The target was a DUF192 domain-containing protein from Candidatus Altarchaeales, possibly just one domain of the full protein.

Target sequence: MMKIVNKTRRFTIAEDAEFAKTFFQRFRGLMLSKPRNLVIVATKETIKHTTIHTCFMRFPLNVLWLNSDLEVVCGAKKTGNWRIFKPDKPAKYVVEIGVGNIKNTKVGDRIEFVE

The starting design was a 77-residue minibinder: DKEELKAFLKFLIKAALEIYKSRKDESREDTEKVIGLLVNLYNDLNEEDFSEEDAVDIEDITPEQAKEAVKLAEELQ

The predicted pose of the binder on its target:
Amino acid sequence: MMKIVNKTRRFTIAEDAEFAKTFFQRFRGLMLSKPRNLVIVATKETIKHTTIHTCFMRFPLNVLWLNSDLEVVCGAKKTGNWRIFKPDKPAKYVVEIGVGNIKNTKVGDRIEFVE
Amino acid sequence: DKEELKAFLKFLIKAALEIYKSRKDESREDTEKVIGLLVNLYNDLNEEDFSEEDAVDIEDITPEQAKEAVKLAEELQ
Repeated sequence: MMKIVNKTRRFTIAEDAEFAKTFFQRFRGLMLSKPRNLVIVATKETIKHTTIHTCFMRFPLNVLWLNSDLEVVCGAKKTGNWRIFKPDKPAKYVVEIGVGNIKNTKVGDRIEFVE
Repeated sequence: DKEELKAFLKFLIKAALEIYKSRKDESREDTEKVIGLLVNLYNDLNEEDFSEEDAVDIEDITPEQAKEAVKLAEELQ
């Protein structure tokens, strides 16, 4: 479990989140879950492996895509259900926020995962 | 475990197919692609030499492949 912080703007996005690193963890994502926060970790910096879907979601998500340097490359607020979302640029991490607030986070902001 | 994942996938495919049948809007194409993803993984798990590296990404599924996957999903019922 870890905290997600916007270092650039000095606020906490989420107090409690989990990593999804294994194939099944990444595949499952937050499908059929109660509201919670997840950081999907791709095996490499890509668009393909950080494209997500919101099928089987039980709550709206805020999403941030981060590159290997933990910089925001793309974001989507209050995603609709049963849709596909992809980043504009290659990403290494997909930050999925169900319990928390991305506030005014922008492209270029630096994110920190605090364990 | 492999057998539990296959059972879970069959459940997800059935549920996604029901949502797909009820939809008339632009989410229908995205739902087709997700059905494609689920069906491809289900079929992959039936192969003895499946590797997670070979799993299809949702970005690789063409509209034509997605429509074919819906047909296959209906046959799984």

The site on the target comprised a helical patch, with Phe23, Phe24, Phe27 and Arg28, and neighbouring loops carrying Met31, Leu32, the stretch from Ile47 to Phe56, and Trp82, Arg83, Ile84 and Lys86. The binder met it with its first two helices and the loops following them. All structures and outcomes here were computed rather than measured, with each swap's effect inferred from a prediction of the complex.

The first round tried L12G. Leu12, in the binder's first helix, lay against target Phe27 and Phe56. The variant scored far below the starting design, and no reliable binding pose emerged. Glycine probably left a gap between the aromatic rings, and its flexibility may also have weakened the helix.

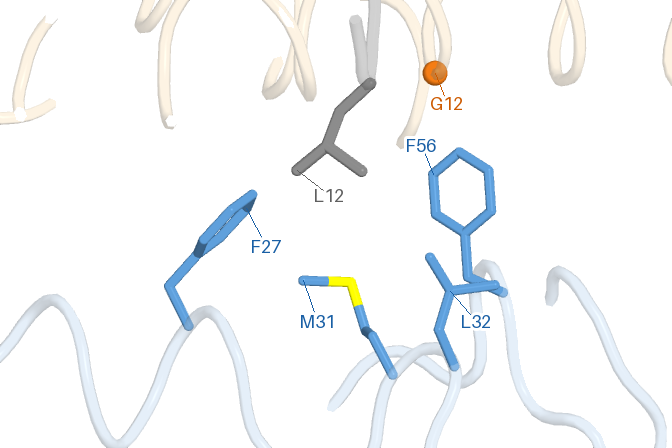
L12G near target Phe27, Met31, Leu32 and Phe56, with the old side chain in gray, the new in orange and target residues in blue. Here and below, any dashes link polar atoms that lie close in one sampled model; a bond that most other predictions lack is treated as absent in the text.

Next came E59K, in the loop after the binder's second helix. Glu59 touched target Lys48 and Thr51 and formed a salt bridge with Lys86. The result was a large predicted loss, with the binder's placement uncertain. Reversing the charge likely turned attraction to the target's lysines into repulsion.

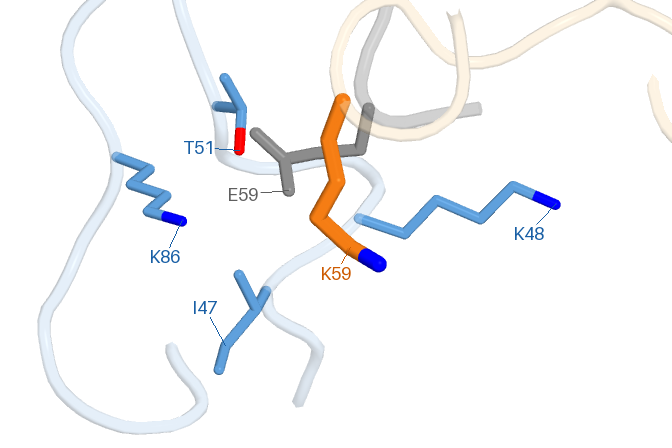
E59K with target Ile47, Lys48, Thr51 and Lys86.

Round three combined L12F + L37V. Binder Leu12 rested on target Phe27 and Phe56, while Leu37, in the second helix, only grazed target His53. The pair underperformed in silico and gave no dependable pose. A rigid ring may have fitted poorly where leucine sat, and valine is less favourable in helices, but the two effects could not be separated.

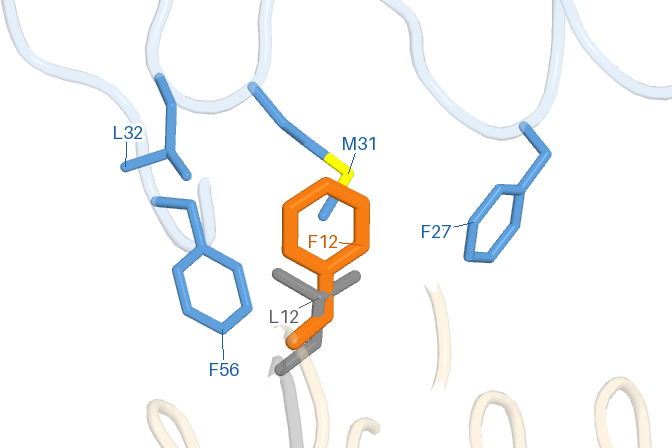
L12F with target Phe27, Met31, Leu32 and Phe56.

In round four the swaps were L12F + E26D + E59Q. Besides Leu12 on its target phenylalanines, they involved binder Glu26, which brushed target Arg83, and Glu59, the partner of target Lys86. This design scored far below the start and could not be placed with confidence. Glutamine keeps glutamate's size without its charge, so a lost salt bridge was a plausible cause, though Phe12 was equally suspect.

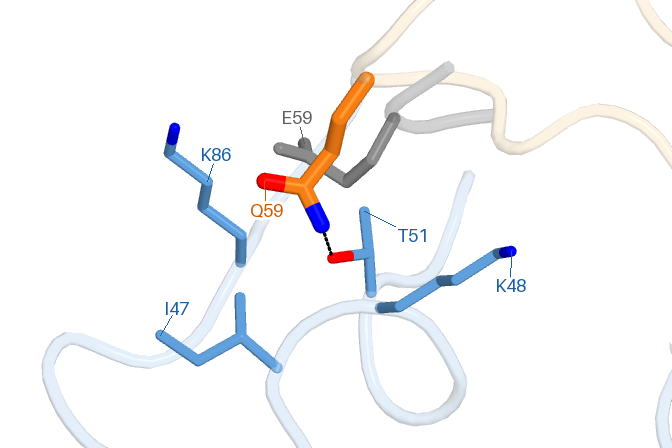
E59Q with target Ile47, Lys48, Thr51 and Lys86.

F11L + K33Q + E59F followed. Binder Phe11 had marginal contact with target Leu32, Lys33 lay on target Ile84, and Glu59 sat by target Lys48, Thr51 and Lys86. The predicted loss was large, again without a trustworthy pose. Phenylalanine at 59 offered the lysines no negative charge, which fitted the earlier results, although the other swaps could have contributed.

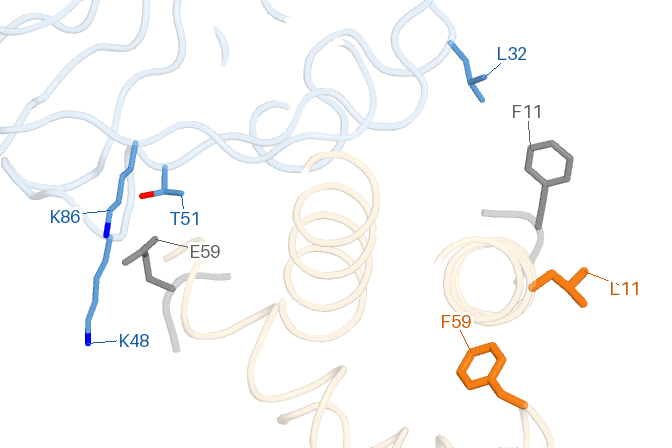
E59F and F11L, with the variant overlaid on the earlier design's pose, near target Leu32, Lys48, Thr51 and Lys86.

Round six tested S27A + E59D. Ser27, in the binder's second helix, skimmed target Trp82 and Arg83, and Glu59 bridged to target Lys86. The variant came out about level with the starting design, which was kept. Ala27 made similarly faint contacts. Asp59 retained Lys48 and the Lys86 salt bridge but no longer lay on Thr51, and binder Arg23 left target Trp82. Keeping the negative charge apparently made the shorter side chain acceptable.

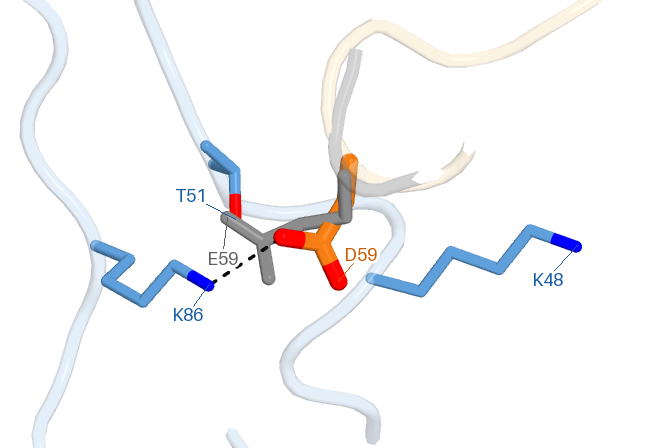
E59D with target Lys48, Thr51 and Lys86.

The seventh round made the single swap D57E. Binder Asp57, in the same loop as Glu59, touched target Lys48 and hydrogen-bonded to His49. The variant outperformed the start in silico and became the best design so far. Glu57 lay against both Lys48 and His49, without the hydrogen bond. Its extra methylene probably allowed closer packing while keeping an acid near the lysine.

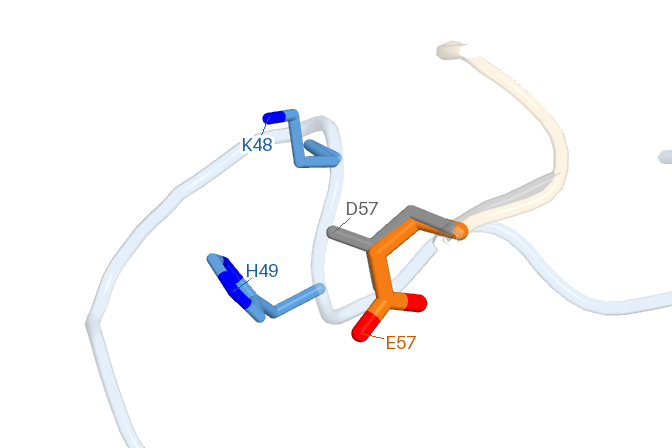
D57E with target Lys48 and His49.

On that background, round eight introduced A15G + L37W + V56P. Binder Ala15 sat against target Phe56, Leu37 scarcely reached target His53, and Val56, in the loop, had no consistent target contact. Together they gave a predicted gain, and all were carried forward. Trp37 packed against target Phe27 and His53, while Pro56 stayed off the target. Gly15 hardly touched Phe56, but binder Ala16 now met that ring, and Leu5 and Phe8 reached Phe27. The broad indole may have filled space that leucine or valine could not, and proline may have stiffened the loop, but no swap was tested alone.

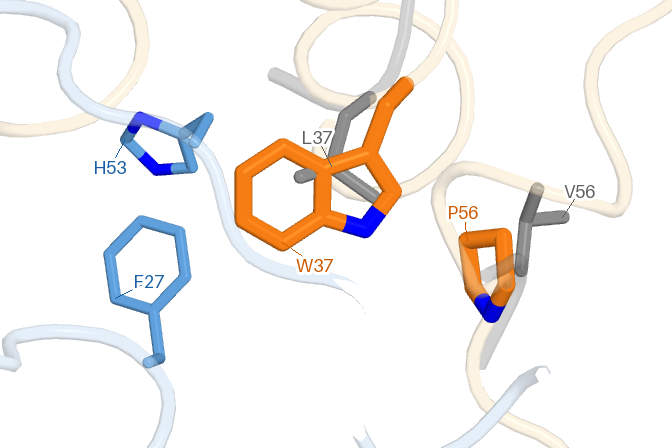
L37W and V56P, with target Phe27 and His53.

Round nine paired F11M + I58Y. Binder Phe11 lightly touched target Leu32, and Ile58 nestled among target Thr51, His53 and Ile84. The variant fell far below the best design so far. Met11 remained peripheral. Tyr58 contacted Thr51, Ile52 and His53, hydrogen-bonding to the last, but gave up Ile84. Binder Glu57 also lost target His49, and Glu59 lost Thr51. The bulky ring may have displaced the loop, at a cost the new hydrogen bond did not repay.

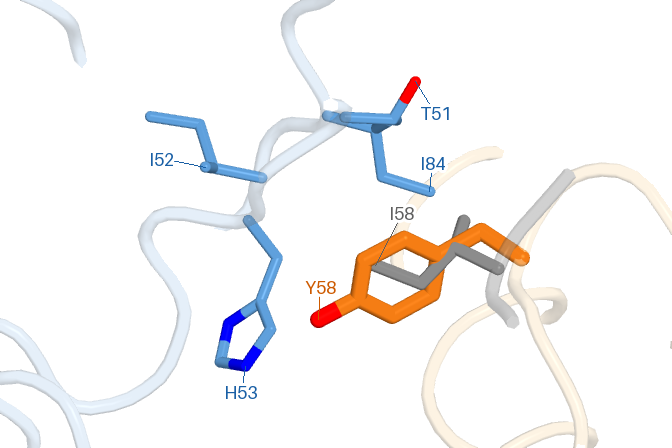
I58Y with target Thr51, Ile52, His53 and Ile84.

T31Y + I58H came next, replacing binder Thr31, which lay on target Trp82, and Ile58, with its contacts to target Thr51, His53 and Ile84. A large predicted loss resulted, and the pose was unresolved. Histidine, like tyrosine, put a polar ring where an aliphatic side chain had fitted, though crowding of Trp82 by Tyr31 was another possible explanation.

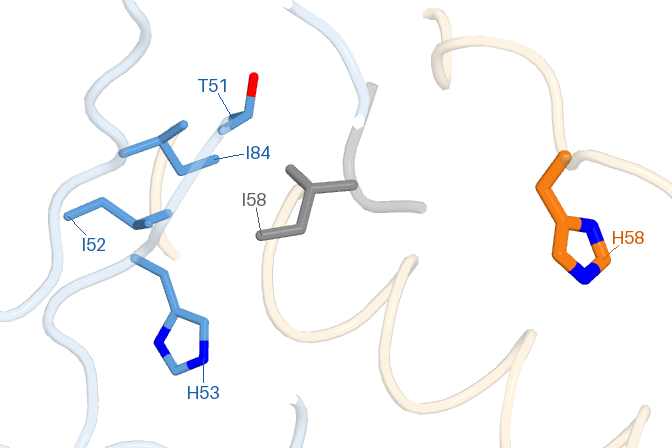
I58H, with the variant overlaid on the earlier design's pose, near target Thr51, Ile52, His53 and Ile84.

Round eleven applied E59D + Q65M. Binder Glu59 still touched target Lys48 and Thr51 and paired with Lys86, while Gln65, in the third helix, made no lasting target contact. The combination scored above the best design so far and replaced it. Asp59 kept those interactions and added a hydrogen bond to Thr51. Met65 stayed away from the target, and binder Lys33 came close to the like-charged target Lys86. The shorter acid may have suited the loop now containing Pro56 and Glu57. However, E59D had brought no gain alongside S27A, and an indirect effect of Met65 remained possible.

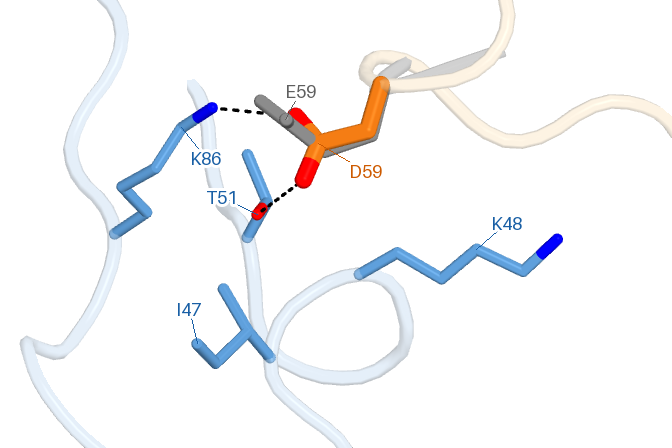
E59D with target Ile47, Lys48, Thr51 and Lys86.

Round twelve tried D30E alone. Asp30, in the binder's second helix, packed against target Arg83 and Ile84, with a salt bridge to the arginine and a hydrogen bond to the isoleucine's backbone. The variant underperformed by a wide margin in silico. Yet Glu30 kept all these interactions. Elsewhere, binder Arg23 lost target Trp82 and Ile58 lost Thr51, while Ala16 gained Trp82, Glu57 hydrogen-bonded to His49, and Lys33 moved away from Lys86. The longer side chain may have nudged the binder out of position, but the contacts did not explain so large a loss.

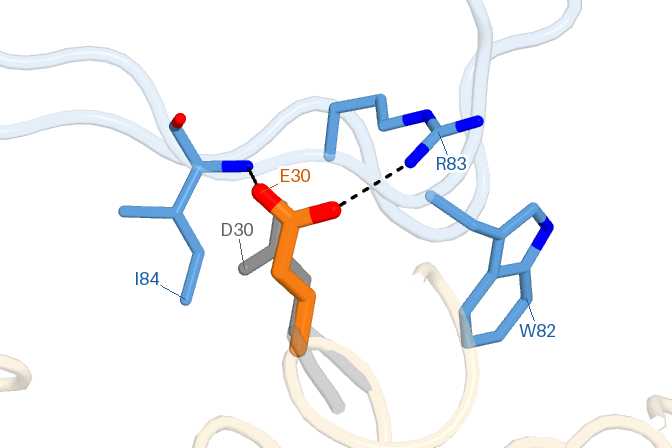
D30E with target Trp82, Arg83 and Ile84.

The swaps in round thirteen were L41E + E57D. Leu41, in the binder's second helix, covered target Phe23 and Phe27, and Glu57 lay along target Lys48 and His49. The design scored far below the best design so far, with no convincing pose. Returning to Asp57 undid an earlier gain, but that residue had been compatible with a defined pose, so a charge pressed against the phenylalanines was the likelier main cause.

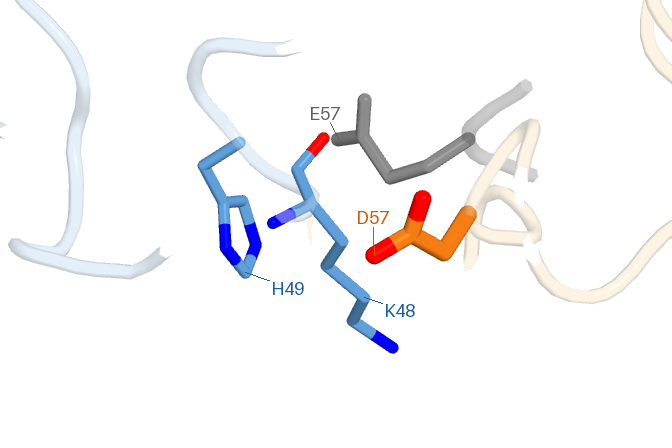
E57D, with the variant overlaid on the earlier design's pose, near target Lys48 and His49.

Round fourteen brought F50L + D59Y. Binder Phe50, a loop residue, just reached target Phe23, while Asp59 touched target Lys48, hydrogen-bonded to Thr51 and paired with Lys86. The prediction was a large loss. Leu50 settled on Phe23, and binder Glu52 gained a salt bridge to target Arg26. Tyr59 lay against Ile47, Lys48 and Lys86 but had neither of aspartate's polar bonds, and binder Ile58 slipped off Thr51. As with the other non-acidic residues at 59, the missing charge probably mattered.

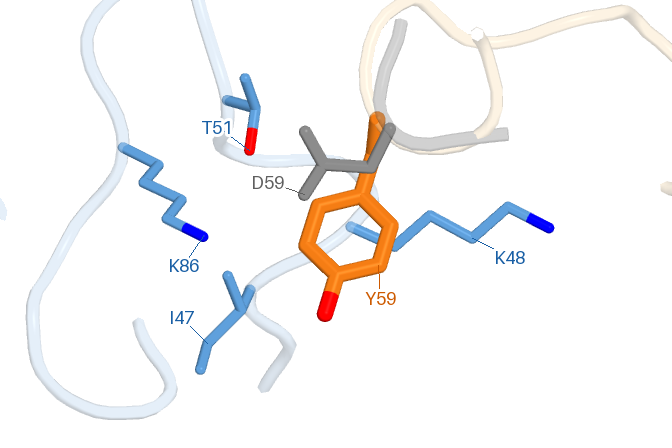
D59Y with target Ile47, Lys48, Thr51 and Lys86.

L5V + A55S made up round fifteen. Leu5, early in the binder's first helix, spanned target Phe24 and Phe27, and Ala55, in the loop, touched target Phe23. This pair scored below the best design so far. Val5 reached only Phe24, while Ser55 stayed on Phe23, now joined by binder Phe50. Either valine's shorter reach or a hydroxyl beside an aromatic face could have been responsible.

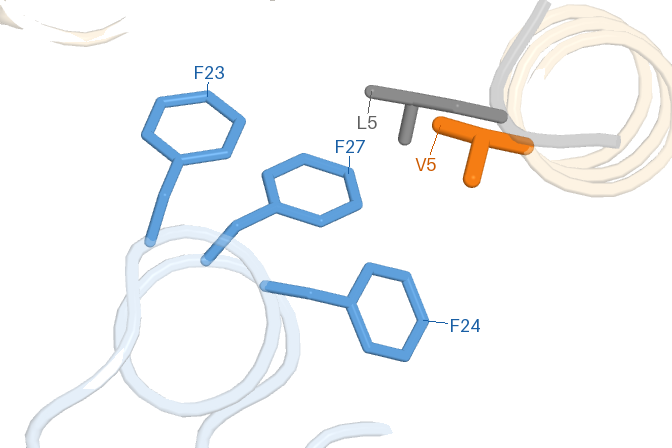
L5V with target Phe23, Phe24 and Phe27.

Round sixteen examined L12E + D30F. Binder Leu12 now contacted target Phe27, Met31 and Phe56, and Asp30 was bonded to target Arg83 and the Ile84 backbone. In silico, the variant heavily underperformed. Glu12 kept only Phe56, and Phe30 lay on Cys55, Trp82 and Ile84 without the polar bonds. Binder Leu5 and Phe8 found extra contacts on the target, but Ala16 left Phe56, and Arg23 and Thr31 left Trp82. Each swap seemed mismatched, one putting charge in a nonpolar patch and the other removing it from beside an arginine.

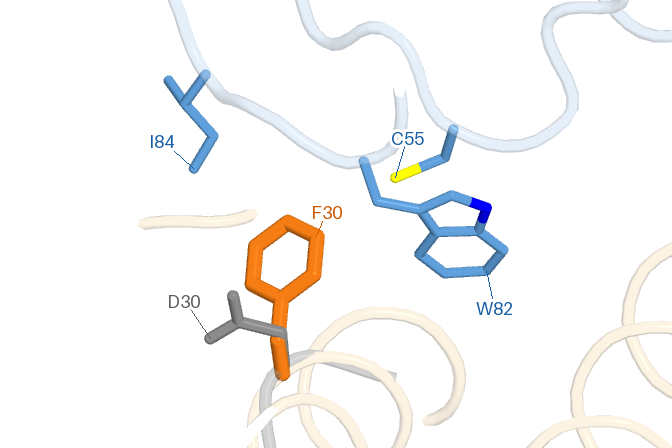
D30F, with the old binder overlaid on the new pose, near target Cys55, Trp82 and Ile84.

Round seventeen tested L5F + I58L. Binder Leu5 lay on target Phe24 and Phe27, and Ile58 on target Thr51, His53 and Ile84. There was essentially no predicted change, so neither swap was adopted. Phe5 added Phe23 to its contacts and binder Phe8 gained Phe24, while Leu58 kept Thr51 and Ile84 but lost His53. Both positions seemed to tolerate these hydrophobic replacements, although a gain and a loss might have cancelled.

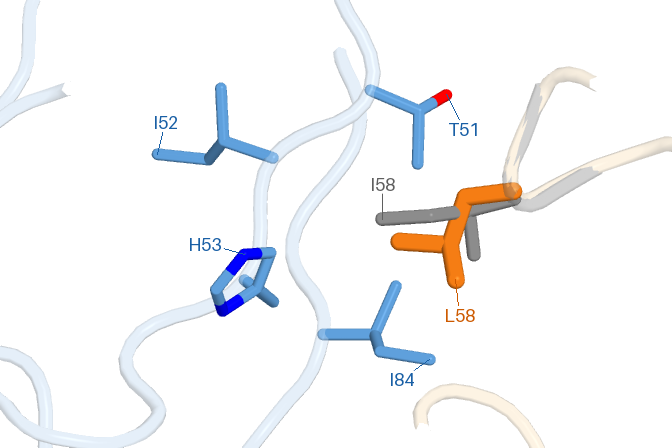
I58L with target Thr51, Ile52, His53 and Ile84.

The best design overall came from round eleven and carried A15G + L37W + V56P + D57E + E59D + Q65M. It scored far above the start, and its interface was predicted with confidence.

Final sequence: DKEELKAFLKFLIKGALEIYKSRKDESREDTEKVIGWLVNLYNDLNEEDFSEEDAPEIDDITPEMAKEAVKLAEELQ

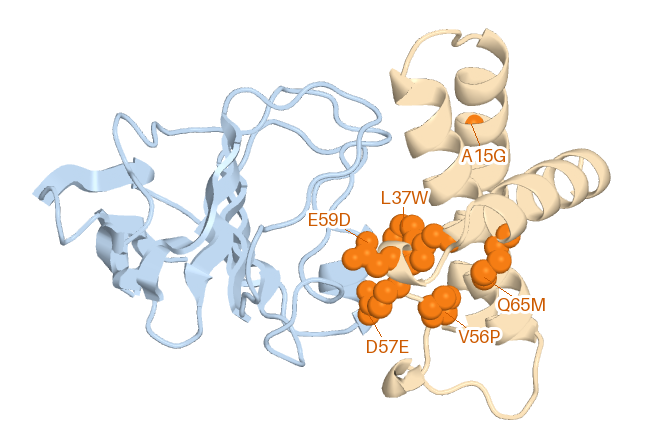
The final complex, with the target in pale blue, the binder in pale orange and the side chains that differ from the start as orange spheres.

The predictions favoured a binder that covered the target's aromatic surface with hydrophobic side chains and met its basic loops with acids. Binder Leu5, Phe8, Leu9, Leu12, Trp37, Leu38 and Leu41 gathered around target Phe27, with some extending to Phe23, Phe24 or Phe56. Leucine was preferred at 12, leucine or phenylalanine appeared acceptable at 5, and tryptophan at 37 belonged to an improved combination. Binder Ile19, Arg23 and Thr31 covered target Trp82, and Val34 lay on His53, Cys55 and Ile84, though none of these was varied alone.

On the polar side, the predictions favoured aspartate specifically at binder position 30, against target Arg83 and the Ile84 backbone, and glutamate at 57, beside Lys48 and His49. Position 58 appeared to need an aliphatic residue reaching target Thr51 and Ile84, and 59 an acid facing Lys86, with Asp60 pairing with Lys48. They disfavoured glycine or phenylalanine at 12, designs with acids at 12 or 41, polar rings at 58, loss of the negative charge at 59, and even a slightly longer side chain at 30.